Substitutions in an antibody Fv directed at a helix-turn-helix protein

The target is an HTH cro/C1-type domain-containing protein from Eubacteriales, possibly one domain of a longer chain. Its site spans several helices and connecting loops, and combines basic side chains with exposed aromatic and aliphatic ones.

Target sequence: MVIVLVDYVGIIKARRKKFGYSQYKMAALVGITQPFYNEIERGTKKPSLEVFFKICEVLHISVMSEASDDHV

Starting Fv: VH: EVQLLESGGGLVQPGGSLRLSCAASGFTLSSYFMAWVRQAPGKGLEWVSLLIVGGDRTYYADSVKGRFTISRDNSKNTLFLQMNRLRVEDTAVYFCVRDPVYSPGIAPLWGRGTLVTVSS VL: DIQMTQSPSTLSASVGDRVTMTCRASQTVDDDLAWYQQKPGKAPKLLIYQVSNLESGIPSRFSGSGSGTEFTLTISSLQPDDVATYYCQQEFSGPTFGLGTKVEIK

Modelled complex:
């Protein structure tokens, strides 16, 4: 239930490139401006939880799988 | 067959208006990003407008903001470009483009284009 | 707007030659650069996306390289079918195209 993502910037960028999405297209899919998306991808601004989940949805990133794994 | 067919081009005087249509067949237009790209005779390509998938969000090049409106009619599977206050520099072939945002590596689908001539 | 400057504007070469053309952006476009081929009377065709990824169905003699502000399209061995105008396009911000490089056979 708790979403813990320490270094999501690198994951997001790599997945976007794997999908072949430009920043312009990515920002449009997420519903934010391209300058704001660029700040998120560079790590200089934090997305809201809603924006973060939308990014993960667009890129097919599972945020619950890491939070649900016990290290036991 | 998957295709795009533009229509509605023609000769118009400066200050006039035209409405371009782009009929889509073989796919559901509302499931894709749709765009207009233009090319003045003997010149390069210029991005004009984008309509995002599933929503009513639109983007425009600075050169056409406030004058052009992109829209769609889902019941007719047709994309439109309403062009108002036309200028001579708007003379171009206008292409309708499906921008495949869901599947990396799939090329955009382009129509054949429709010519708009703005001349006195 | 990010301006895209292509050079040369026209390039003449013989069949079999290695052909190189360049595209320069007025500011960084990261890796959000595509190359299109357009033949007269036809719609543009995507060749390469994200600088160097060859689109499906495009011959392997086409390749792209570069980053940031300077990019190159290369045809390793020019064929008659490659006579066309080539455009670069950035998609980092509001998309813009270069003015094109026209490729001819001598």
């Amino acid at each position: 239930m708790v979403i813990v993502l320490v270094d999501y910037v690198g994951i997001i960028k790599a997945r976007r490139k794997k999908f072949g999405y430009s920043q312009y297209k990515m920002a449009a899919l997420v519903g934010i401006t391209q300058p704001f998306y660029n700040e998120i991808e560079r790590g200089t601004k934090k997305p809201s939880l809603e924006v973060f989940f939308k990014i993960c949805e667009v890129l097919h990133i599972s945020v619950m799988s890491e939070a649900s794994d016990d290290h036991v | 067959e998957v295709q795009l067919l533009e229509s509605g081009g023609g000769l118009v005087q400066p200050g006039g208006s035209l409405r371009l249509s782009c009929a889509a067949s073989g796919f559901t237009l509302s499931s894709y990003f749709m765009a207009w790209v233009r090319q003045a005779p003997g010149k390069g390509l210029e991005w004009v407008s984008l309509l995002i998938v599933g929503g009513d969000r639109t983007y425009y090049a600075d050169s056409v903001k406030g004058r052009f409106t992109i829209s769609r009619d889902n019941s007719k599977n047709t994309l439109f470009l309403q062009m108002n206050r036309l200028r001579v520099e708007d003379t171009a072939v206008y292409f309708c483009v499906r921008d495949p945002v869901y599947s990396p590596g799939i090329a955009p689908l382009w129509g054949r284009g429709t010519l708009v001539t703005v001349s006195s | 707007d990010i301006q895209m400057t292509q050079s040369p504007s026209t390039l003449s070469a013989s069949v079999g030659d290695r052909v190189t053309m360049t595209c320069r952006a007025s500011q960084t476009v990261d890796d959000d650069l595509a190359w299109y081929q357009q033949k007269p009377g036809k719609a543009p065709k995507l060749l390469i996306y994200q600088v160097s990824n060859l689109e499906s169905g495009i011959p392997s003699r086409f390749s792209g390289s570069g980053s940031g502000t300077e990019f190159t399209l290369t045809i390793s061995s020019l064929q008659p079918d490659d006579v066309a105008t080539y455009y670069c396009q950035q998609e980092f911000s509001g998309p813009t195209f270069g003015l094109g490089t026209k490729v001819e056979i001598k």

All structures and binding outcomes described here come from computation rather than measurement. Numbering is sequential along each chain and follows no antibody scheme. Antibody residues are labelled heavy-chain or light-chain, and unlabelled residues belong to the target. Each variant is made from, and compared with, the best design so far, called the parent.

The first variant is heavy-chain R57T with light-chain N53K + E55Q. The arginine, in CDR-H2, rests against G31, while neither CDR-L2 residue holds a contact. The result is parity in predicted affinity, and the parent stays. The threonine loses G31 and the new lysine only grazes K17, suggesting that these peripheral positions contribute little here.

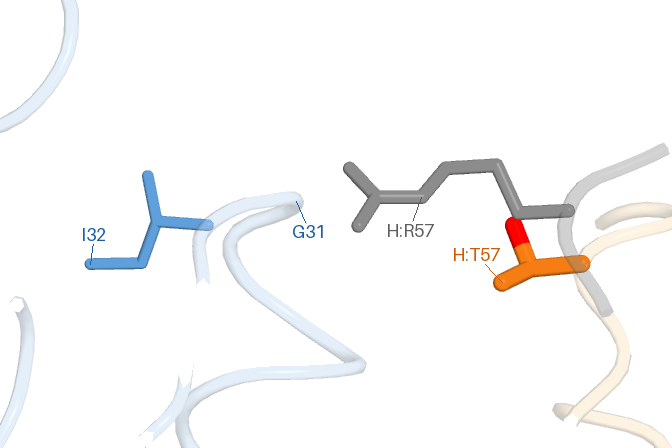
Heavy-chain R57T near G31 and I32, with the old side chain in gray, the new one in orange and target residues in blue. The close-ups each come from a single predicted structure, whose polar contacts are dashed; some don't hold up in repeat predictions, and the text doesn't count them.

In light-chain D31S + F92W, the CDR-L1 aspartate being replaced forms a salt bridge with K17, and the CDR-L3 phenylalanine lies against Q23 and N38. The predicted affinity trails that of the parent. Serine retains a hydrogen bond to K17, whose salt bridge passes to light-chain D30, and tryptophan loses N38. Either the lost charge or a poorer ring fit could be responsible.

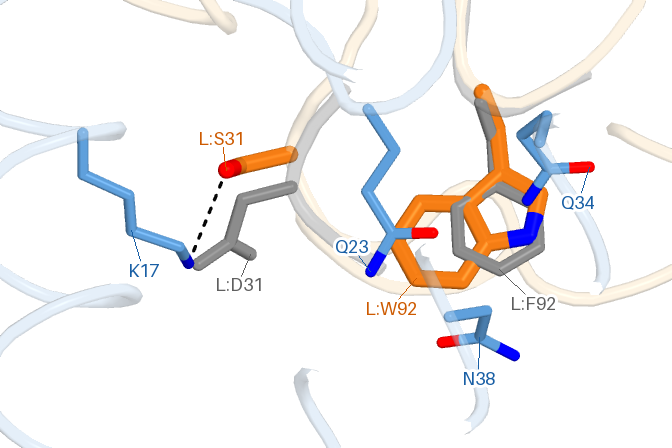
Light-chain D31S + F92W with K17, Q23, Q34 and N38.

Heavy-chain Y59M with light-chain E91N + F92N alters the surroundings of Y24. The tyrosine covers Y24 and A28, the glutamate makes backbone hydrogen bonds with S22 and Y24, and the phenylalanine meets Q23 and N38. In silico, this is a large downgrade. No reliable complex emerges, so the cause is uncertain, although two rings and a charge disappear together.

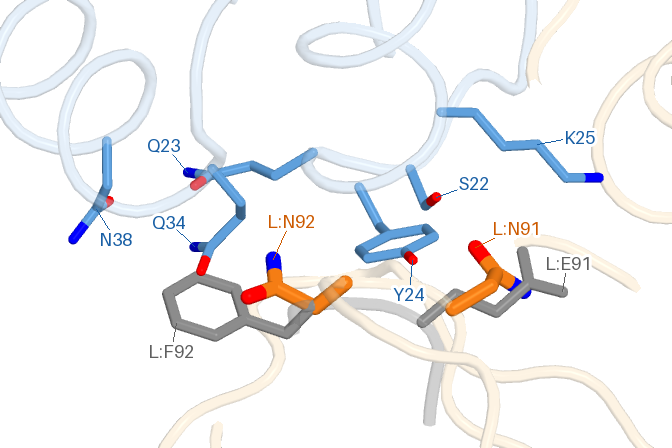
Light-chain E91N + F92N, overlaid on the parent's pose, with S22 to K25, Q34 and N38.

Heavy-chain R57E with light-chain D32N reverses the charge beside G31 and neutralizes a CDR-L1 aspartate that pairs with R16, touches S22 and hydrogen-bonds to the Q23 backbone. This binder is predicted to hold the target far less well than the parent, and cannot be placed with confidence. Asparagine keeps the shape of aspartate without its charge, making the R16 salt bridge a plausible loss, though the glutamate may also harm.

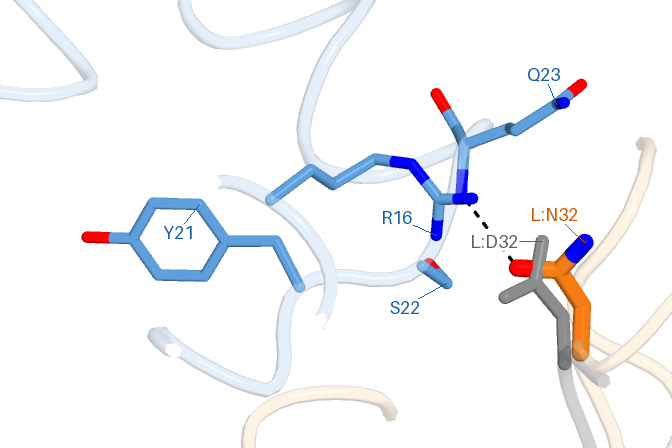
Light-chain D32N with R16, Y21, S22 and Q23.

Heavy-chain V101Y with light-chain D32H replaces the same R16 partner, along with a CDR-H3 valine that contacts L29 and hydrogen-bonds through its backbone to Y21. A large loss of affinity is predicted, again without a dependable pose. Histidine cannot supply the negative charge that suits R16, and tyrosine may be too bulky beside L29.

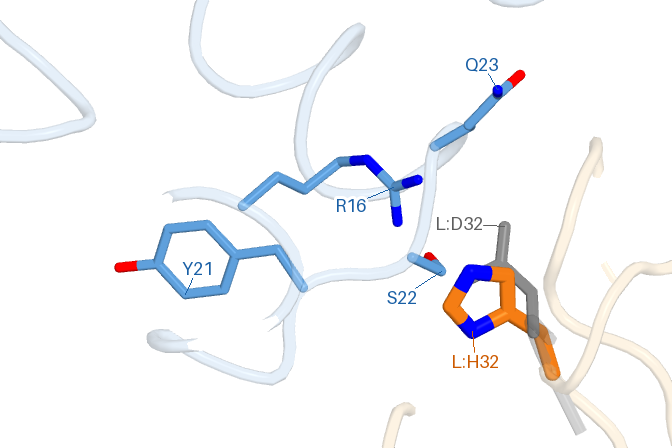
Light-chain D32H with R16, Y21, S22 and Q23.

Heavy-chain D99S + P104Y with light-chain E91D changes both third CDRs. The original aspartate pairs with K25, the proline leans on F19, and the glutamate lies along S22 and Y24. Computed affinity falls far short of the parent's, and the binding geometry is unresolved. Removing the charge partner of K25 is one possible cause, but the three effects cannot be separated.

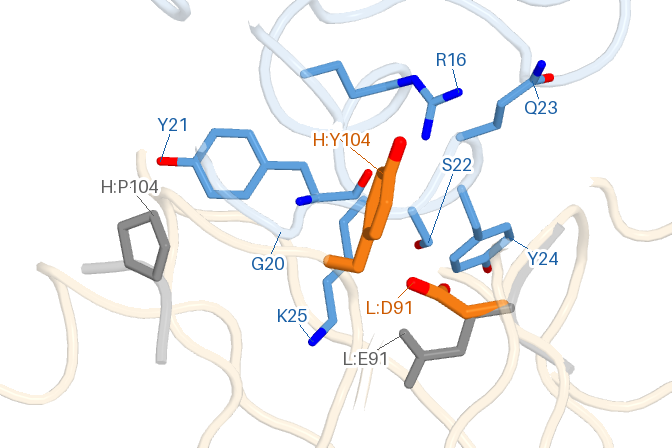
Heavy-chain P104Y and light-chain E91D, overlaid on the parent's pose, with R16 and G20 to K25.

Heavy-chain L50F + Y59F with light-chain F92T substitutes two CDR-H2 residues touching Y24 and the ring that covers Q23 and N38. Modelling indicates a downgrade. Heavy-chain F50 still reaches Y24, but heavy-chain F59 keeps only A28, and the threonine merely brushes Q23, Y24 and Q34. Reduced coverage of these surfaces probably contributes.

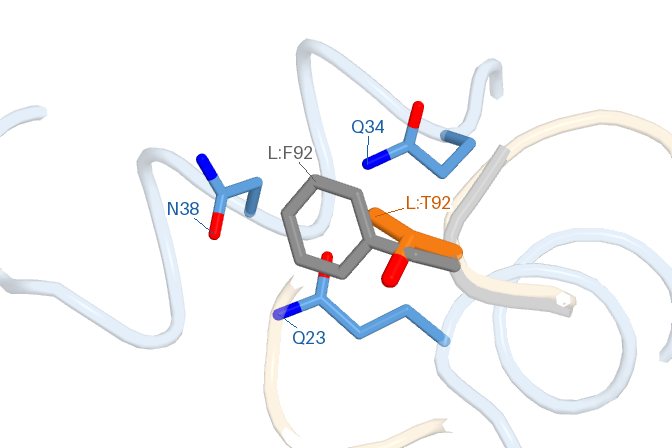
Light-chain F92T with Q23, Q34 and N38.

Heavy-chain I52V + P104V shortens a CDR-H2 isoleucine that hardly reaches A28 and replaces the proline next to F19. The resulting binder is expected to grip the target better, and it becomes the parent. Heavy-chain V52 now settles against A28. Heavy-chain V104 makes no lasting contact, but heavy-chain S103 takes over F19, heavy-chain Y102 meets G20, and heavy-chain W47, in the framework, reaches Y24. A smaller side chain and a loop freed of proline may allow closer seating, though neither is tested alone.

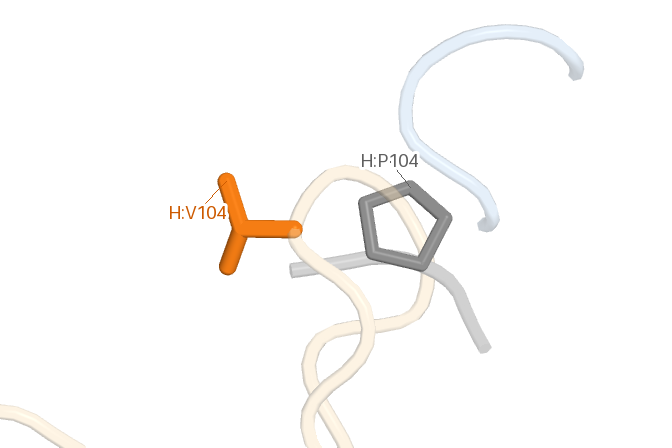
Heavy-chain P104V, with the old binder overlaid on the new pose and no target residue close enough to draw.

Heavy-chain Y59S with light-chain S93G + G94D exchanges the ring over Y24 and A28, together with two small CDR-L3 residues at the fringe of Y24. The prediction is a large affinity loss. All three replacements only skim Y24, and the parent's links from heavy-chain R57 to the A28 backbone and from light-chain D30 to R16 disappear. Serine probably leaves the nonpolar patch uncovered, and aspartate offers it little.

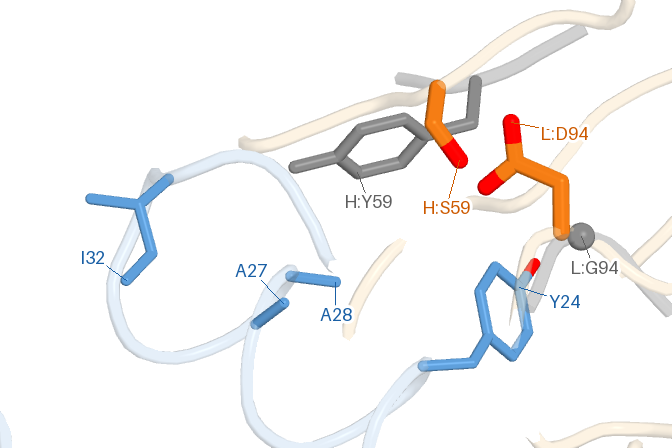
Heavy-chain Y59S and light-chain G94D with Y24, A27, A28 and I32.

Heavy-chain L50W + D99T with light-chain G94Y replaces the leucine and glycine flanking Y24 and the aspartate paired with K25. The affinity expected of this set lies far below the parent's, with no trustworthy pose. Two large rings may crowd Y24, while K25 again loses a charge partner.

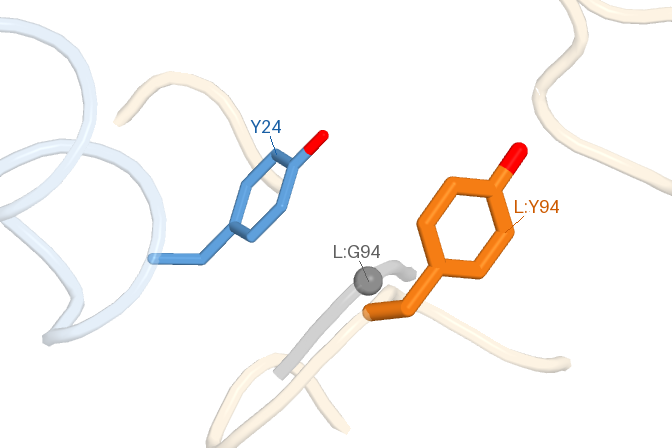
Light-chain G94Y, overlaid on the parent's pose, with Y24.

Light-chain D30P + F92Y + G94R replaces an aspartate that pairs with R16 but lies near the like-charged E41, the ring on Q23, Q34 and N38, and the glycine beside Y24. In silico, the combination is a step down. Tyrosine preserves the ring contacts and hydrogen-bonds to N38, arginine lies against Y24, and proline makes no contact. Trading an acid for a base opposite a basic site may outweigh these additions.

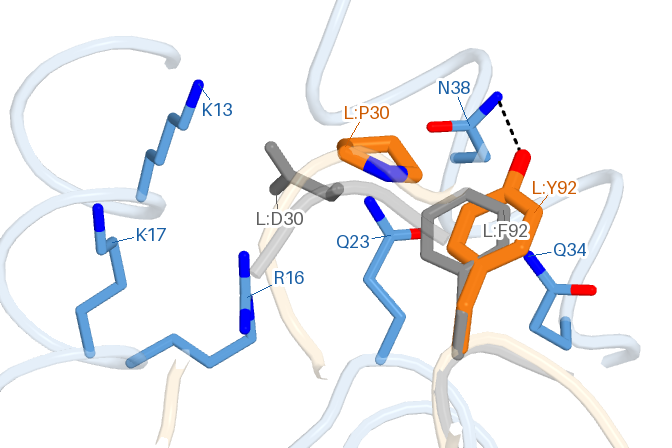
Light-chain D30P + F92Y with K13, R16, K17, Q23, Q34 and N38.

Heavy-chain G55S with light-chain E91D + G94P involves a CDR-H2 glycine without contacts, the glutamate that now pairs with K25 as well as binding S22 and Y24, and the glycine beside Y24. This binder is predicted to hold the target more tightly and becomes the parent. The shorter aspartate keeps the salt bridge and adds a hydrogen bond to S22, while proline rests against Y24 and may stiffen CDR-L3. The serine makes no contact. The light-chain pair is the likelier source of the gain, and the earlier loss with light-chain E91D probably arose from its accompanying substitutions.

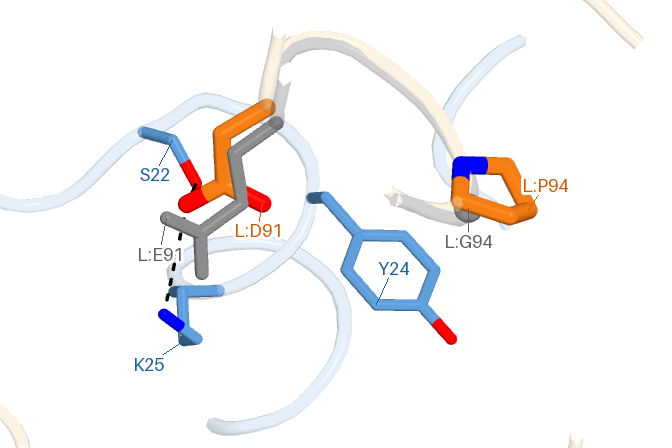
Light-chain E91D + G94P with S22, Y24 and K25.

Heavy-chain D99F + Y102I replaces the CDR-H3 partner of K25 and a tyrosine now loosely adjoining K18, F19 and G20. Predicted affinity drops sharply. Phenylalanine lies along K25, isoleucine meets F19, and heavy-chain S103 gains hydrogen bonds to the target backbone. These contacts apparently cannot replace the salt bridge, consistent with the serine and threonine variants at heavy-chain position 99.

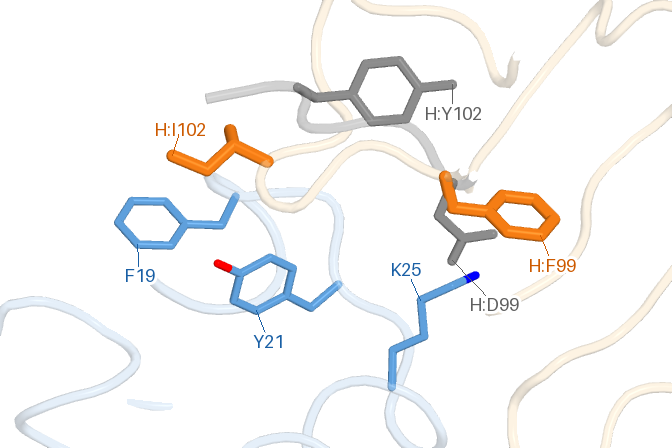
Heavy-chain D99F + Y102I with F19, Y21 and K25, the old binder overlaid on the new pose.

Heavy-chain R57N + Y59V shortens the arginine that touches G31 and bonds to the A28 backbone, and the tyrosine spanning Y24 and A28. The modelled affinity is below the parent's. Asparagine bonds to the backbone of A28 and L29, but valine reaches only Y24. Since heavy-chain position 57 tolerated threonine earlier, the missing ring is the stronger suspect.

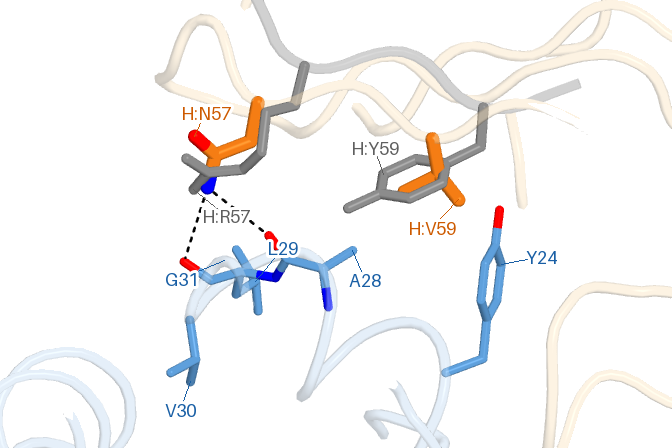
Heavy-chain R57N + Y59V with Y24 and A28 to G31.

Heavy-chain Y59V with light-chain Q50N + P94M replaces that tyrosine, a CDR-L2 glutamine resting on K17, and the proline against Y24. The calculation shows a downgrade. Methionine maintains contact with Y24, asparagine loses K17, and valine again misses A28. The recurrence supports a need to span both Y24 and A28, without isolating it.

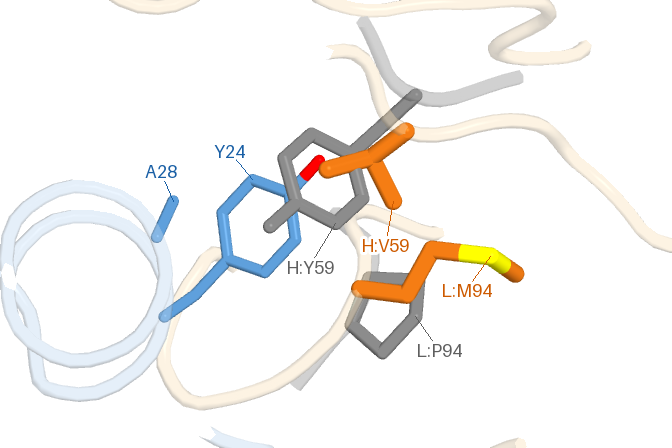
Heavy-chain Y59V and light-chain P94M with Y24 and A28.

Heavy-chain V53I with light-chain D91Q alters a valine at the edge of L29 and the aspartate that engages S22, Y24 and K25. The binder carrying both is predicted to adhere far more weakly. Isoleucine remains marginal, whereas glutamine keeps only the backbone hydrogen bond to S22. The lost charge and hydrogen bonds are the likely explanation.

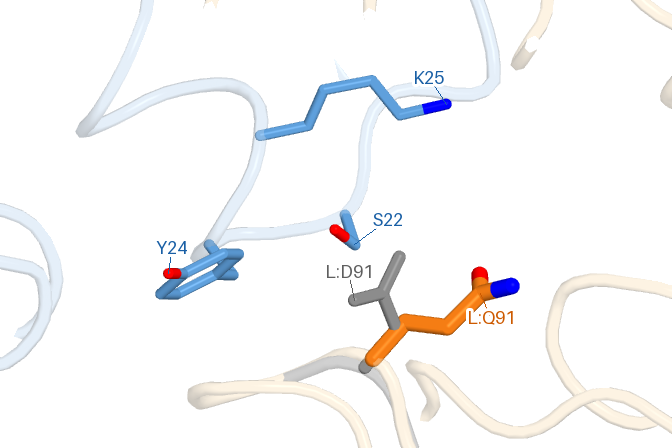
Light-chain D91Q with S22, Y24 and K25.

Heavy-chain F33Y + V52I with light-chain D91N changes the CDR-H1 ring on K25 and L29, the valine on A28 and L29, and the same aspartate. A large affinity loss is computed, and no credible pose is found. Every variant with an amide at light-chain position 91 fares much worse, which points to charge, although the added heavy-chain bulk may contribute.

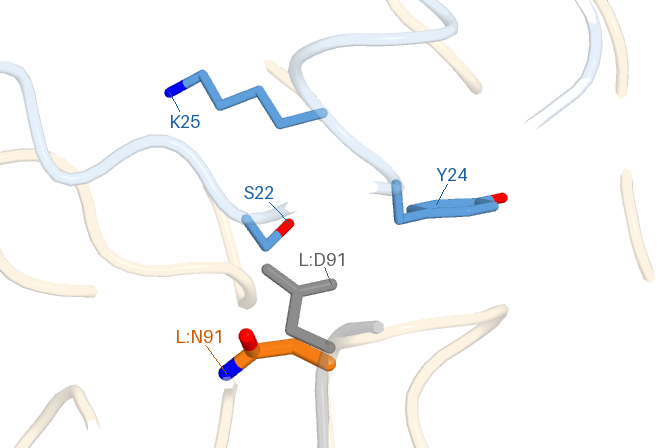
Light-chain D91N with S22, Y24 and K25.

The best design therefore carries heavy-chain I52V + G55S + P104V and light-chain E91D + G94P. It is predicted to bind far better than the starting Fv, with a confidently modelled interface.

Final Fv: VH: EVQLLESGGGLVQPGGSLRLSCAASGFTLSSYFMAWVRQAPGKGLEWVSLLVVGSDRTYYADSVKGRFTISRDNSKNTLFLQMNRLRVEDTAVYFCVRDPVYSVGIAPLWGRGTLVTVSS VL: DIQMTQSPSTLSASVGDRVTMTCRASQTVDDDLAWYQQKPGKAPKLLIYQVSNLESGIPSRFSGSGSGTEFTLTISSLQPDDVATYYCQQDFSPPTFGLGTKVEIK

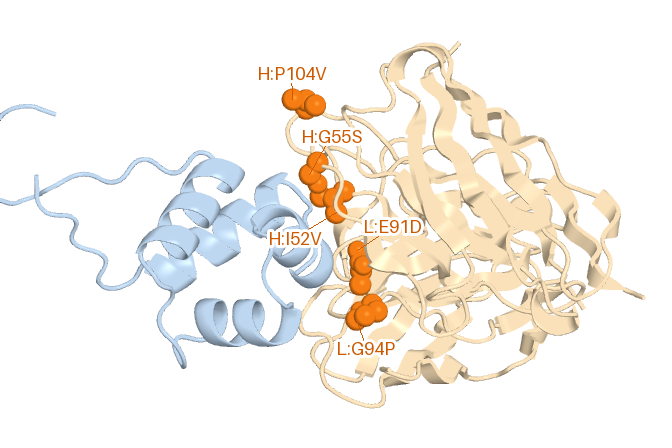
The whole final complex, with the target in pale blue, the binder in pale orange and side chains that differ from the start as orange spheres.

The predictions favor a binder that meets the target's basic residues with acids. Heavy-chain D99 and light-chain D91 share K25, light-chain D32 pairs with R16, and light-chain D30 and D31 extend the pairing to K13 and K17. Around Y24, A28 and L29, they favor close nonpolar coverage from tyrosine at heavy-chain 59, compact valine at heavy-chain 52 and proline at light-chain 94. Phenylalanine at light-chain 92 appears best suited to Q23, Q34 and N38.

Because substitutions were always combined, these preferences remain inferences. The predictions argue chiefly against neutralizing light-chain 32, light-chain 91 or heavy-chain 99, against replacing the rings at heavy-chain 59 and light-chain 92, and against adding bulk around Y24.